How does a helical binder cover a surface where hydrophobic side chains lie among backbone groups and charged residues, some on strands and some on a helix? That is the problem posed by this target, a Phd/YefM family antitoxin from a type II toxin-antitoxin system of Cyclobacteriaceae.

Target sequence: MKTITMTEFRKSMNRHLDYVSKDLGTIIVPRKSGQHAVVMISEEEYNSINETLHLMSTKANRERLDESIQQREEGATVPFKP

Starting 70-residue minibinder: MSQEELLGPMNELAEEVIELASEDDKKRIRAYLKKVERMIESGEDESLIKAYAFATIAFAVRVLKRIAAQ

This is the structural model for those sequences.
């Protein structure tokens, strides 16, 4: 990933867009105080990220029940705690 | 998406990727995580923290997809 100014983006727009579209890179453009930063990703990256986050959300929901046990990933039985 | 809703998946995904990734990709992911941590500690703007957290997730997803394609 790289962070660039709006001025830098304007100077080399095609090069930066090629980094995003061809190399599937991520660009962050900070804005003035009180404005949201701009994140540039390709549509392919956007779809991949959303798919992955969705799967993690579903996995986290199932694992929240298991992870109250704490010991599952270590292959251990949960210690008995009254 | 809130900052907290990004930081959880970021950390979880990074841990999985670090286990499987090349040494160069591990170093890069750790550097990104450290950058996000420093931004939080310094009181950086929330929108910029979220942008960096999201970009870290994007990189980790790319690494996972390349590993899965092998």
């Amino acid at each position: 990933m790289k962070t660039i100014t709006m001025t830098e983006f304007r100077k080399s727009m095609n090069r930066h867009l090629d980094y995003v579209s061809k190399d599937l890179g991520t660009i962050i453009v900070p804005r003035k105080s009180g404005q949201h930063a701009v994140v540039m990703i390709s549509e392919e990256e956007y779809n991949s990220i959303n798919e992955t986050l969705h799967l993690m959300s579903t996995k986290a929901n199932r694992e929240r029940l298991d992870e109250s046990i704490q010991q599952r990933e270590e292959g251990a039985t949960v210690p008995f705690k009254p | 998406m809130s900052q907290e809703e990004l930081l959880g998946p970021m950390n979880e995904l990074a841990e999985e990727v670090i286990e499987l990734a090349s040494e160069d990709d591990k170093k890069r992911i750790r550097a990104y995580l450290k950058k996000v941590e420093r931004m939080i500690e310094s009181g950086e703007d929330e929108s910029l923290i979220k942008a960096y957290a999201f970009a870290t997730i994007a990189f980790a997803v790319r690494v996972l997809k390349r590993i899965a394609a092998q």

All structures and binding outcomes here come from computation, not measurement. The binder makes most of its contacts through helix 3, with others from helices 1 and 2. Each round edits the baseline, meaning the best binder so far.

Round 1 tries L48Y+V61S+R62I in helix 3. L48 rests on target P30 and V61 on target S48, I49 and T52, while R62 hydrogen-bonds to the backbone of target D23 and L24. Computed binding goes down sharply. No reliable pose emerges, so the blame cannot be divided.

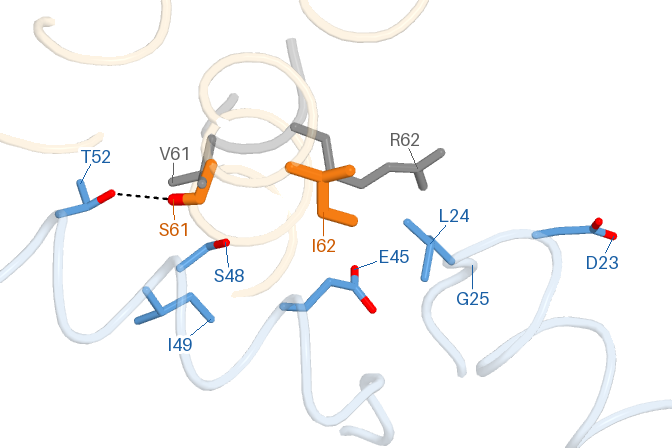
R62I and V61S near target L24, E45 and T52, with old side chains gray, new ones orange and target residues blue. Here and below, any dashes link polar atoms that lie close in one sampled model; the text goes by what most predictions agree on, which may be fewer bonds.

Round 2 is L48A+A51M+F54Y+R62A. Besides revisiting L48 and R62, it changes A51, which faces target I28, and F54, which covers target V39, I41 and I49. The calculation strongly disfavors it and finds no dependable pose. Crowding and lost hydrogen bonds are both plausible causes.

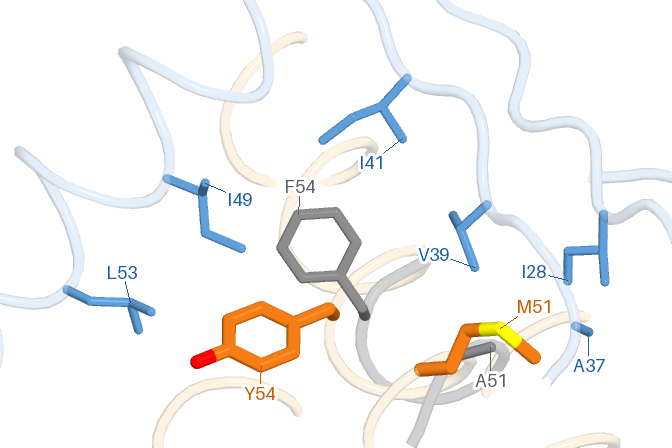
F54Y and A51M beside target I28, V39, I41 and I49.

Round 3 combines E4Q+Y52H+A55G. E4 has no lasting contact. Y52 and A55 both touch target M1 and I28, with Y52 also hydrogen-bonding to target T3 and A55 reaching target T26. This comes out ahead in the prediction and becomes the baseline. H52 keeps target T3 and I28, G55 only grazes the surface, and R62 gains a salt bridge to target E45, although P9 leaves target L53. Smaller side chains may let helix 3 settle differently against the strands.

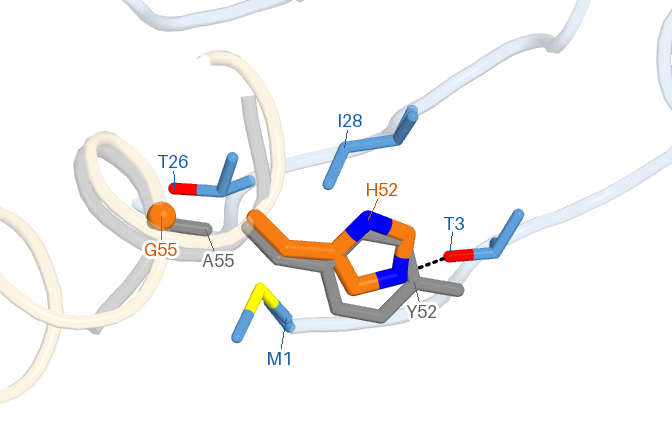
Y52H and A55G facing target M1, T3, T26 and I28.

Round 4 neutralizes charges in helices 1 and 2 with E16Q+R28Q+K34A+K35Q. Only E16 has a steady partner, forming a salt bridge with target K59. Computed binding goes up, and all four edits stay. None of the new residues holds a target contact, so the contacts do not explain the gain.

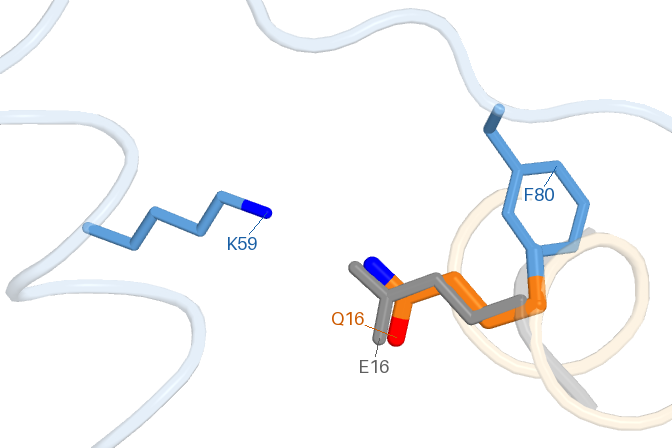
E16Q with target K59 and F80.

Round 5 places A51P against target I28. It underperforms badly in silico. Proline adds contacts with target A37 and V39, but binder S47 loses its hydrogen bond to the target A37 backbone. Lacking an amide hydrogen, proline may distort this turn of helix 3.

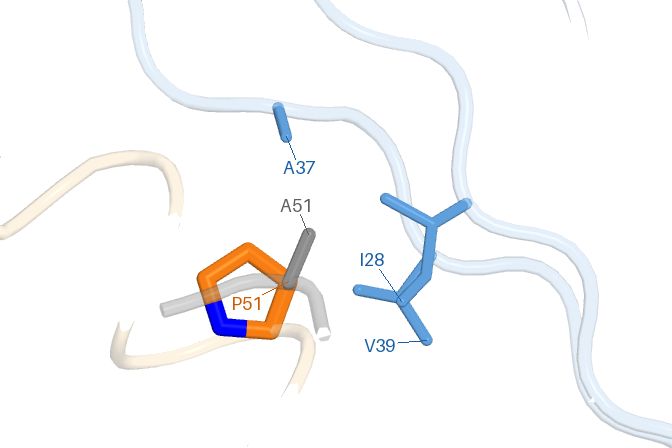
A51P next to target I28, A37 and V39.

Round 6 makes E15Y, at a helix 1 position with no regular partner on the target. The variant falls behind in the prediction. Tyrosine finds no partner either, leaving the cause unclear.

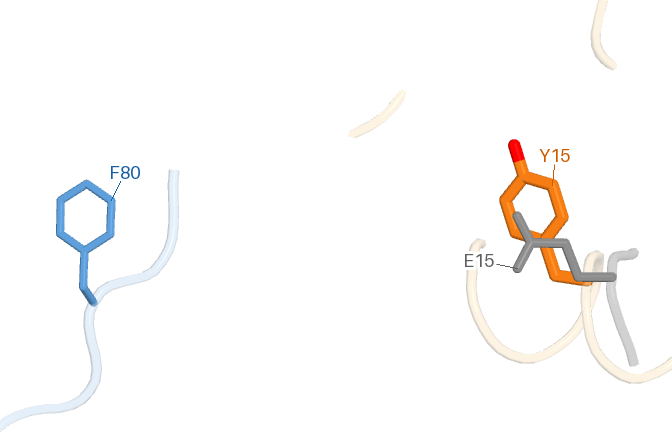
E15Y shown with target F80.

Round 7, F54L, replaces the ring lying on target V39, I41 and I49. The calculation favors it, and it joins the baseline. Leucine retains only target V39 for now. It may fit between strand and helix more comfortably than a rigid ring while still burying hydrophobic surface.

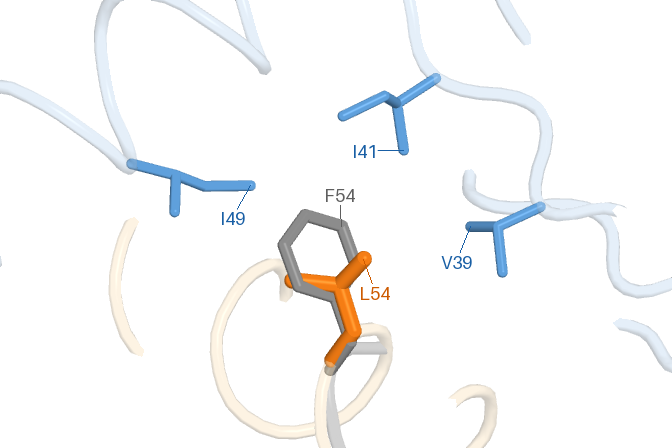
F54L among target V39, I41 and I49.

Round 8 tests L64Q, where leucine just brushes target T52. Computed binding is essentially unchanged, so L64 stays. Glutamine brushes the same residue, and binder P9 regains target L53. Position 64 is probably peripheral enough to accept either side chain.

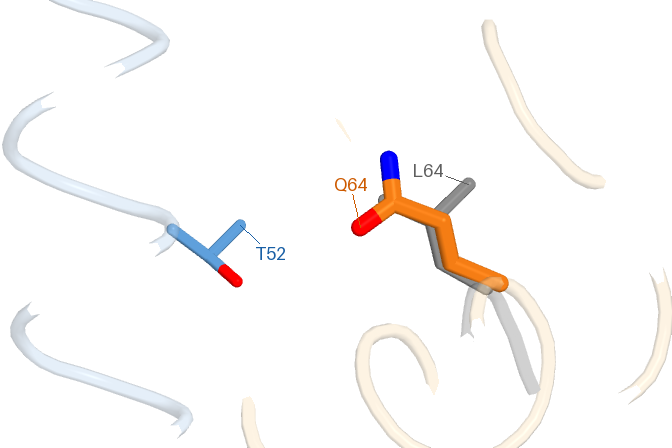
L64Q beside target T52.

Round 9 brings E12K+A51V+R62H. E12 grazes target M56, A51 sits on target I28, and R62 links target L24 and E45. The set comes out far behind in the prediction, without a convincing pose. Histidine is shorter than arginine and mostly neutral, so it probably cannot keep both links, though the other edits may also hurt.

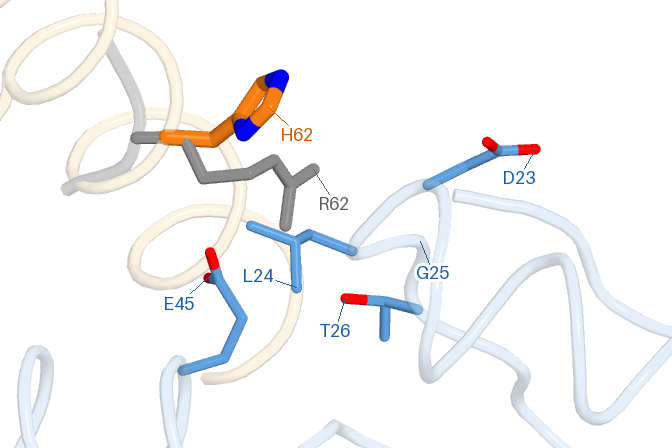
R62H near target D23, L24 and E45.

Round 10 applies S47R+A51Y+L54F+V61L along helix 3. S47 meets target H36 and A37, A51 target I28, L54 target V39, and V61 the target helix. Computed binding drops steeply, and the binder cannot be placed reliably. Every replacement is larger, which suggests an overfilled interface.

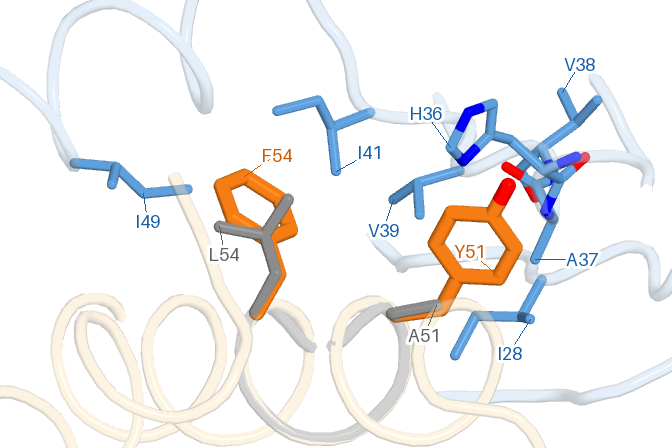
A51Y and L54F laid onto the earlier design's pose, near target I28, V39 and I49.

Round 11 pairs E12V+A14G in helix 1, where E12 skims target M56 and A14 has no stable contact. The pair outperforms the baseline in silico and is carried forward. V12 now packs against target M56, and P9 against target L53 and M56, while V61 loses target I49. Valine plausibly suits methionine better than a carboxylate does, but its effect is not separated from that of A14G.

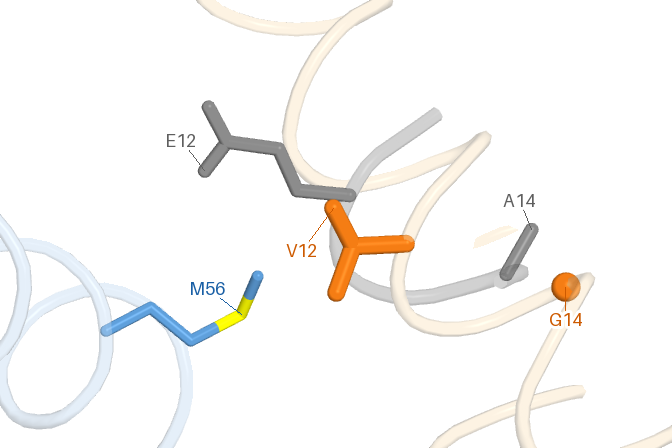
E12V and A14G with target M56.

Round 12 is A51G+H52L+A58L. A51 and H52 share target I28, H52 hydrogen-bonds to target T3, and A58 lies against target I49. This is heavily disfavored by the calculation, with no trustworthy pose. Leucine cannot supply the hydrogen bond at 52 and may be too bulky at 58.

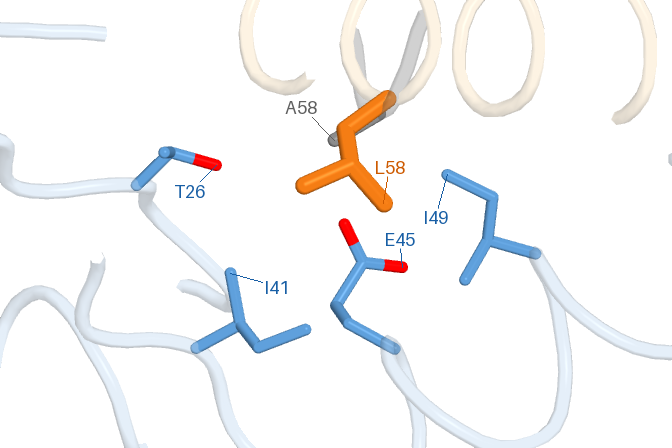
A58L amid target T26, I41, E45 and I49.

Round 13 makes K65S. This lysine, originally paired with target E51, hydrogen-bonds to target S48 in the baseline. Computed binding goes down. Serine keeps no steady contact, presumably because it is too short to reach.

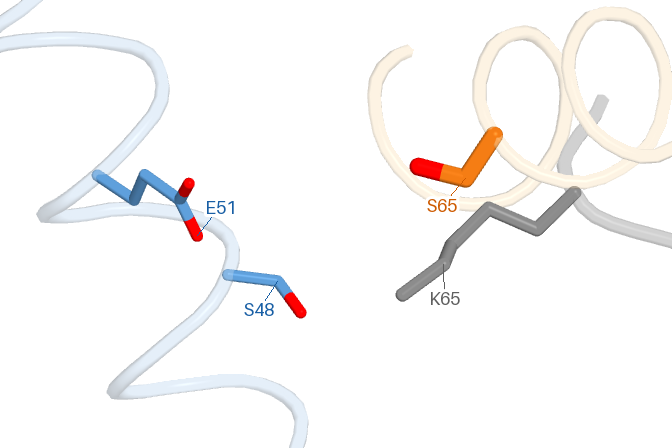
K65S opposite target S48 and E51.

Round 14 introduces T56E, where threonine lightly touches target M1. The variant lands far behind in the prediction and has no well-defined pose. A longer, charged side chain may be hard to accommodate beside that methionine, so a light contact need not mean a free position.

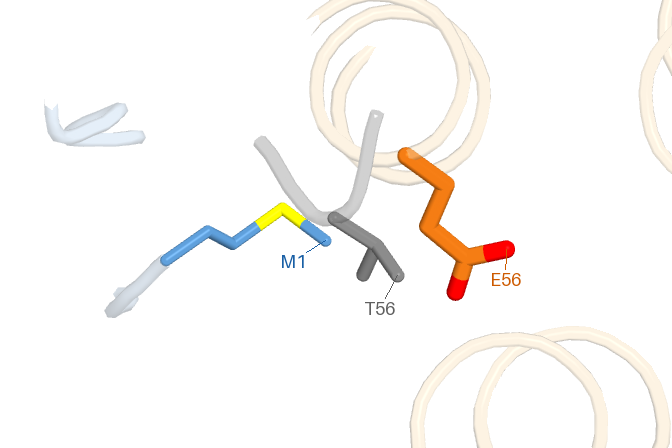
T56E next to target M1.

Round 15 tries L13G+A51I+H52W+V61S. L13 covers target T52 and M56, V61 meets target S48 and T52, and A51 and H52 face target I28. It underperforms severely in silico, leaving the pose uncertain. Removing packing from the target helix while pushing bulk toward the strands could damage both areas.

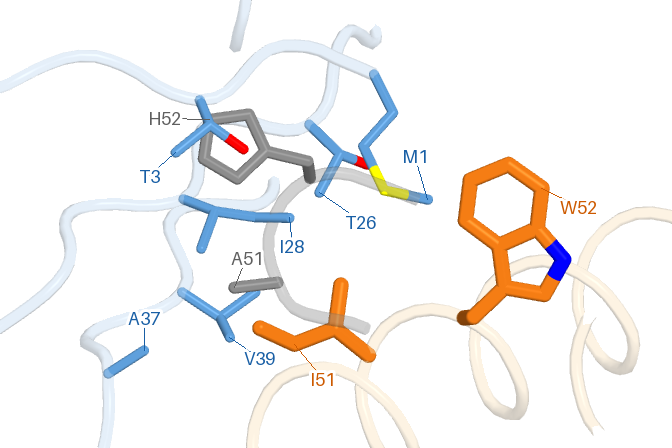
A51I and H52W near target T3, I28 and V39.

Round 16 tests V61F+R62K, changing the valine on target S48 and T52 and the arginine linking target L24 and E45. Computed binding falls a long way. F61 keeps only target S48. K62 hydrogen-bonds to the target D23 backbone but lacks the salt bridge. Binder L54 loses target I49, which it touches in the baseline, while K65 pairs with target E44. Positive charge alone may not replace arginine's branched hydrogen-bonding group, or the ring may displace the helix.

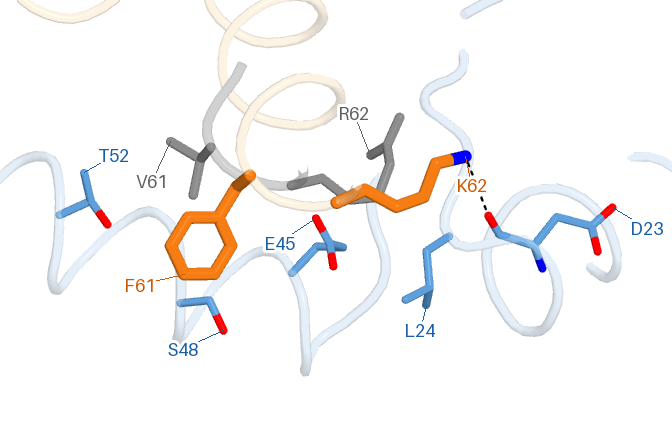
R62K and V61F with target D23, L24, E45, S48 and T52.

Round 17, Y32F+R62M+K65L, replaces side chains that hydrogen-bond to target M1, L24 and S48, respectively. The calculation disfavors it by a wide margin. F32 still touches target M1, M62 lies on target E45, and L65 grazes target S48, but those hydrogen bonds and the salt bridge are gone. Nonpolar contact apparently cannot make up for them.

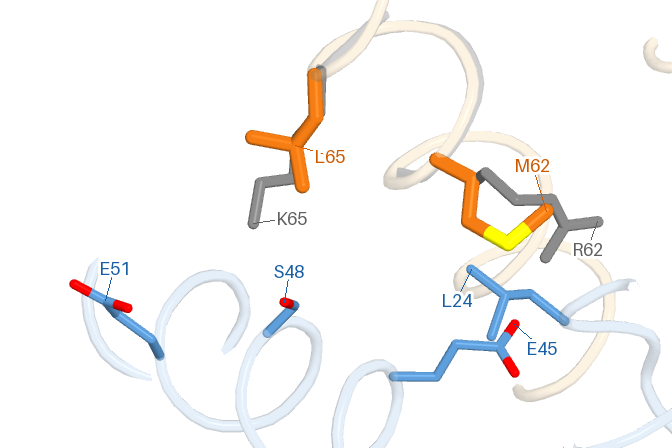
R62M and K65L near target L24, E45 and S48.

Round 18 combines Y32I+A51S+A58V+R62K, at positions touching target M1, I28, I49 and the L24/E45 pair, respectively. It trails far behind in the prediction, with no credible pose. Losing the tyrosine and arginine interactions could be responsible, as could crowding at either alanine.

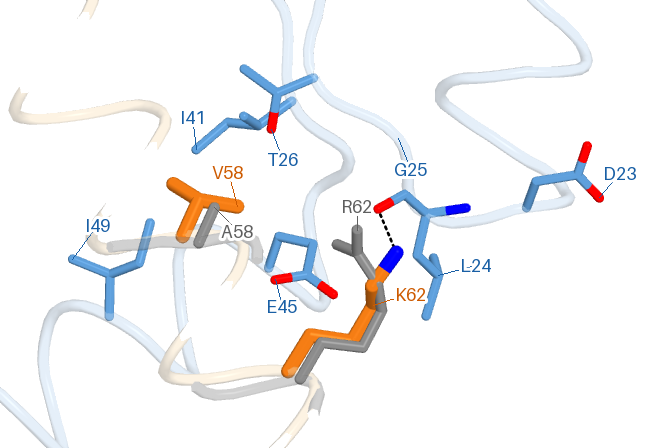
R62K and A58V beside target L24, E45 and I49.

Round 19 makes I57Y, where isoleucine has only glancing contact with target I49. Computed binding goes down sharply. Tyrosine packs against target I49 and L53, but P9 loses target L53 and M56, and L13 loses target T52. The ring seems to gain its contacts by pushing helix 1 aside.

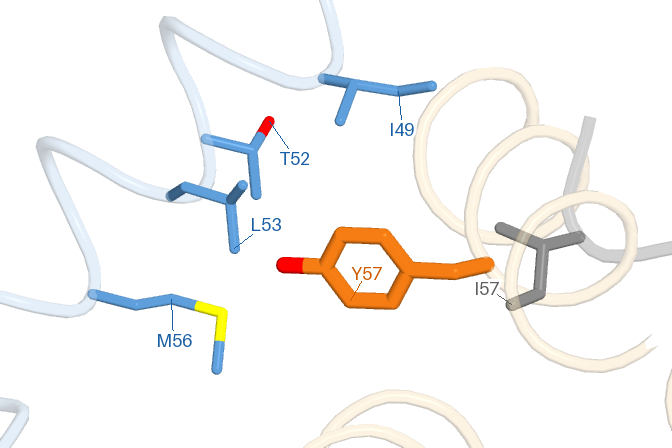
I57Y against target I49, T52, L53 and M56.

The best design is the baseline from round 11, which comes out far ahead of the start in the prediction and has a confidently modelled interface. It carries E4Q+E12V+A14G+E16Q+R28Q+K34A+K35Q+Y52H+F54L+A55G.

Final sequence: MSQQELLGPMNVLGEQVIELASEDDKKQIRAYLAQVERMIESGEDESLIKAHALGTIAFAVRVLKRIAAQ

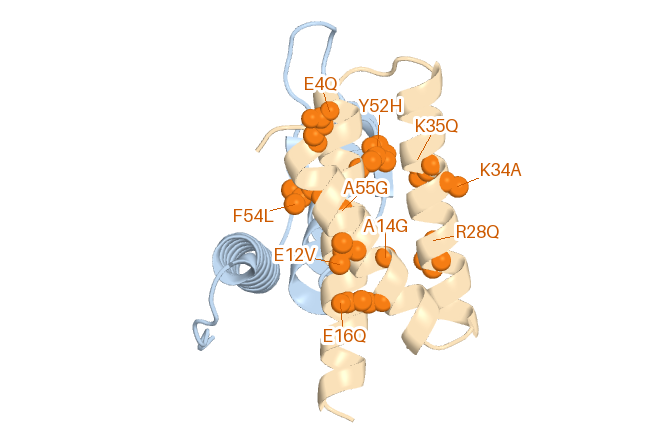
The final complex, with the target pale blue, the binder pale orange and side chains that differ from the start as orange spheres.

For this target, the predictions favor a binder whose helix 3 presents a low, mostly nonpolar face: A51 on target I28, L54 and A58 on target I49, G55 between them, and V61 on target S48 and T52. L48 covers target P30, while P9, V12 and L13 form a hydrophobic patch around target M56. Of the retained edits, only leucine at 54 is shown to help on its own.

Around that face, the predictions favor polar groups with the right reach. Binder Y32 and S47 bond to the backbone of target M1 and A37, H52 to target T3, and K65 to target S48, while R62 engages both the target L24 backbone and target E45.

They disfavor proline at 51, glutamate at 56, tyrosine at 15 or 57, and serine at 65. Every variant that replaces A51 or R62 also falls far behind in silico. Nearly all of those carry other edits, but keeping that alanine and arginine is the safer choice.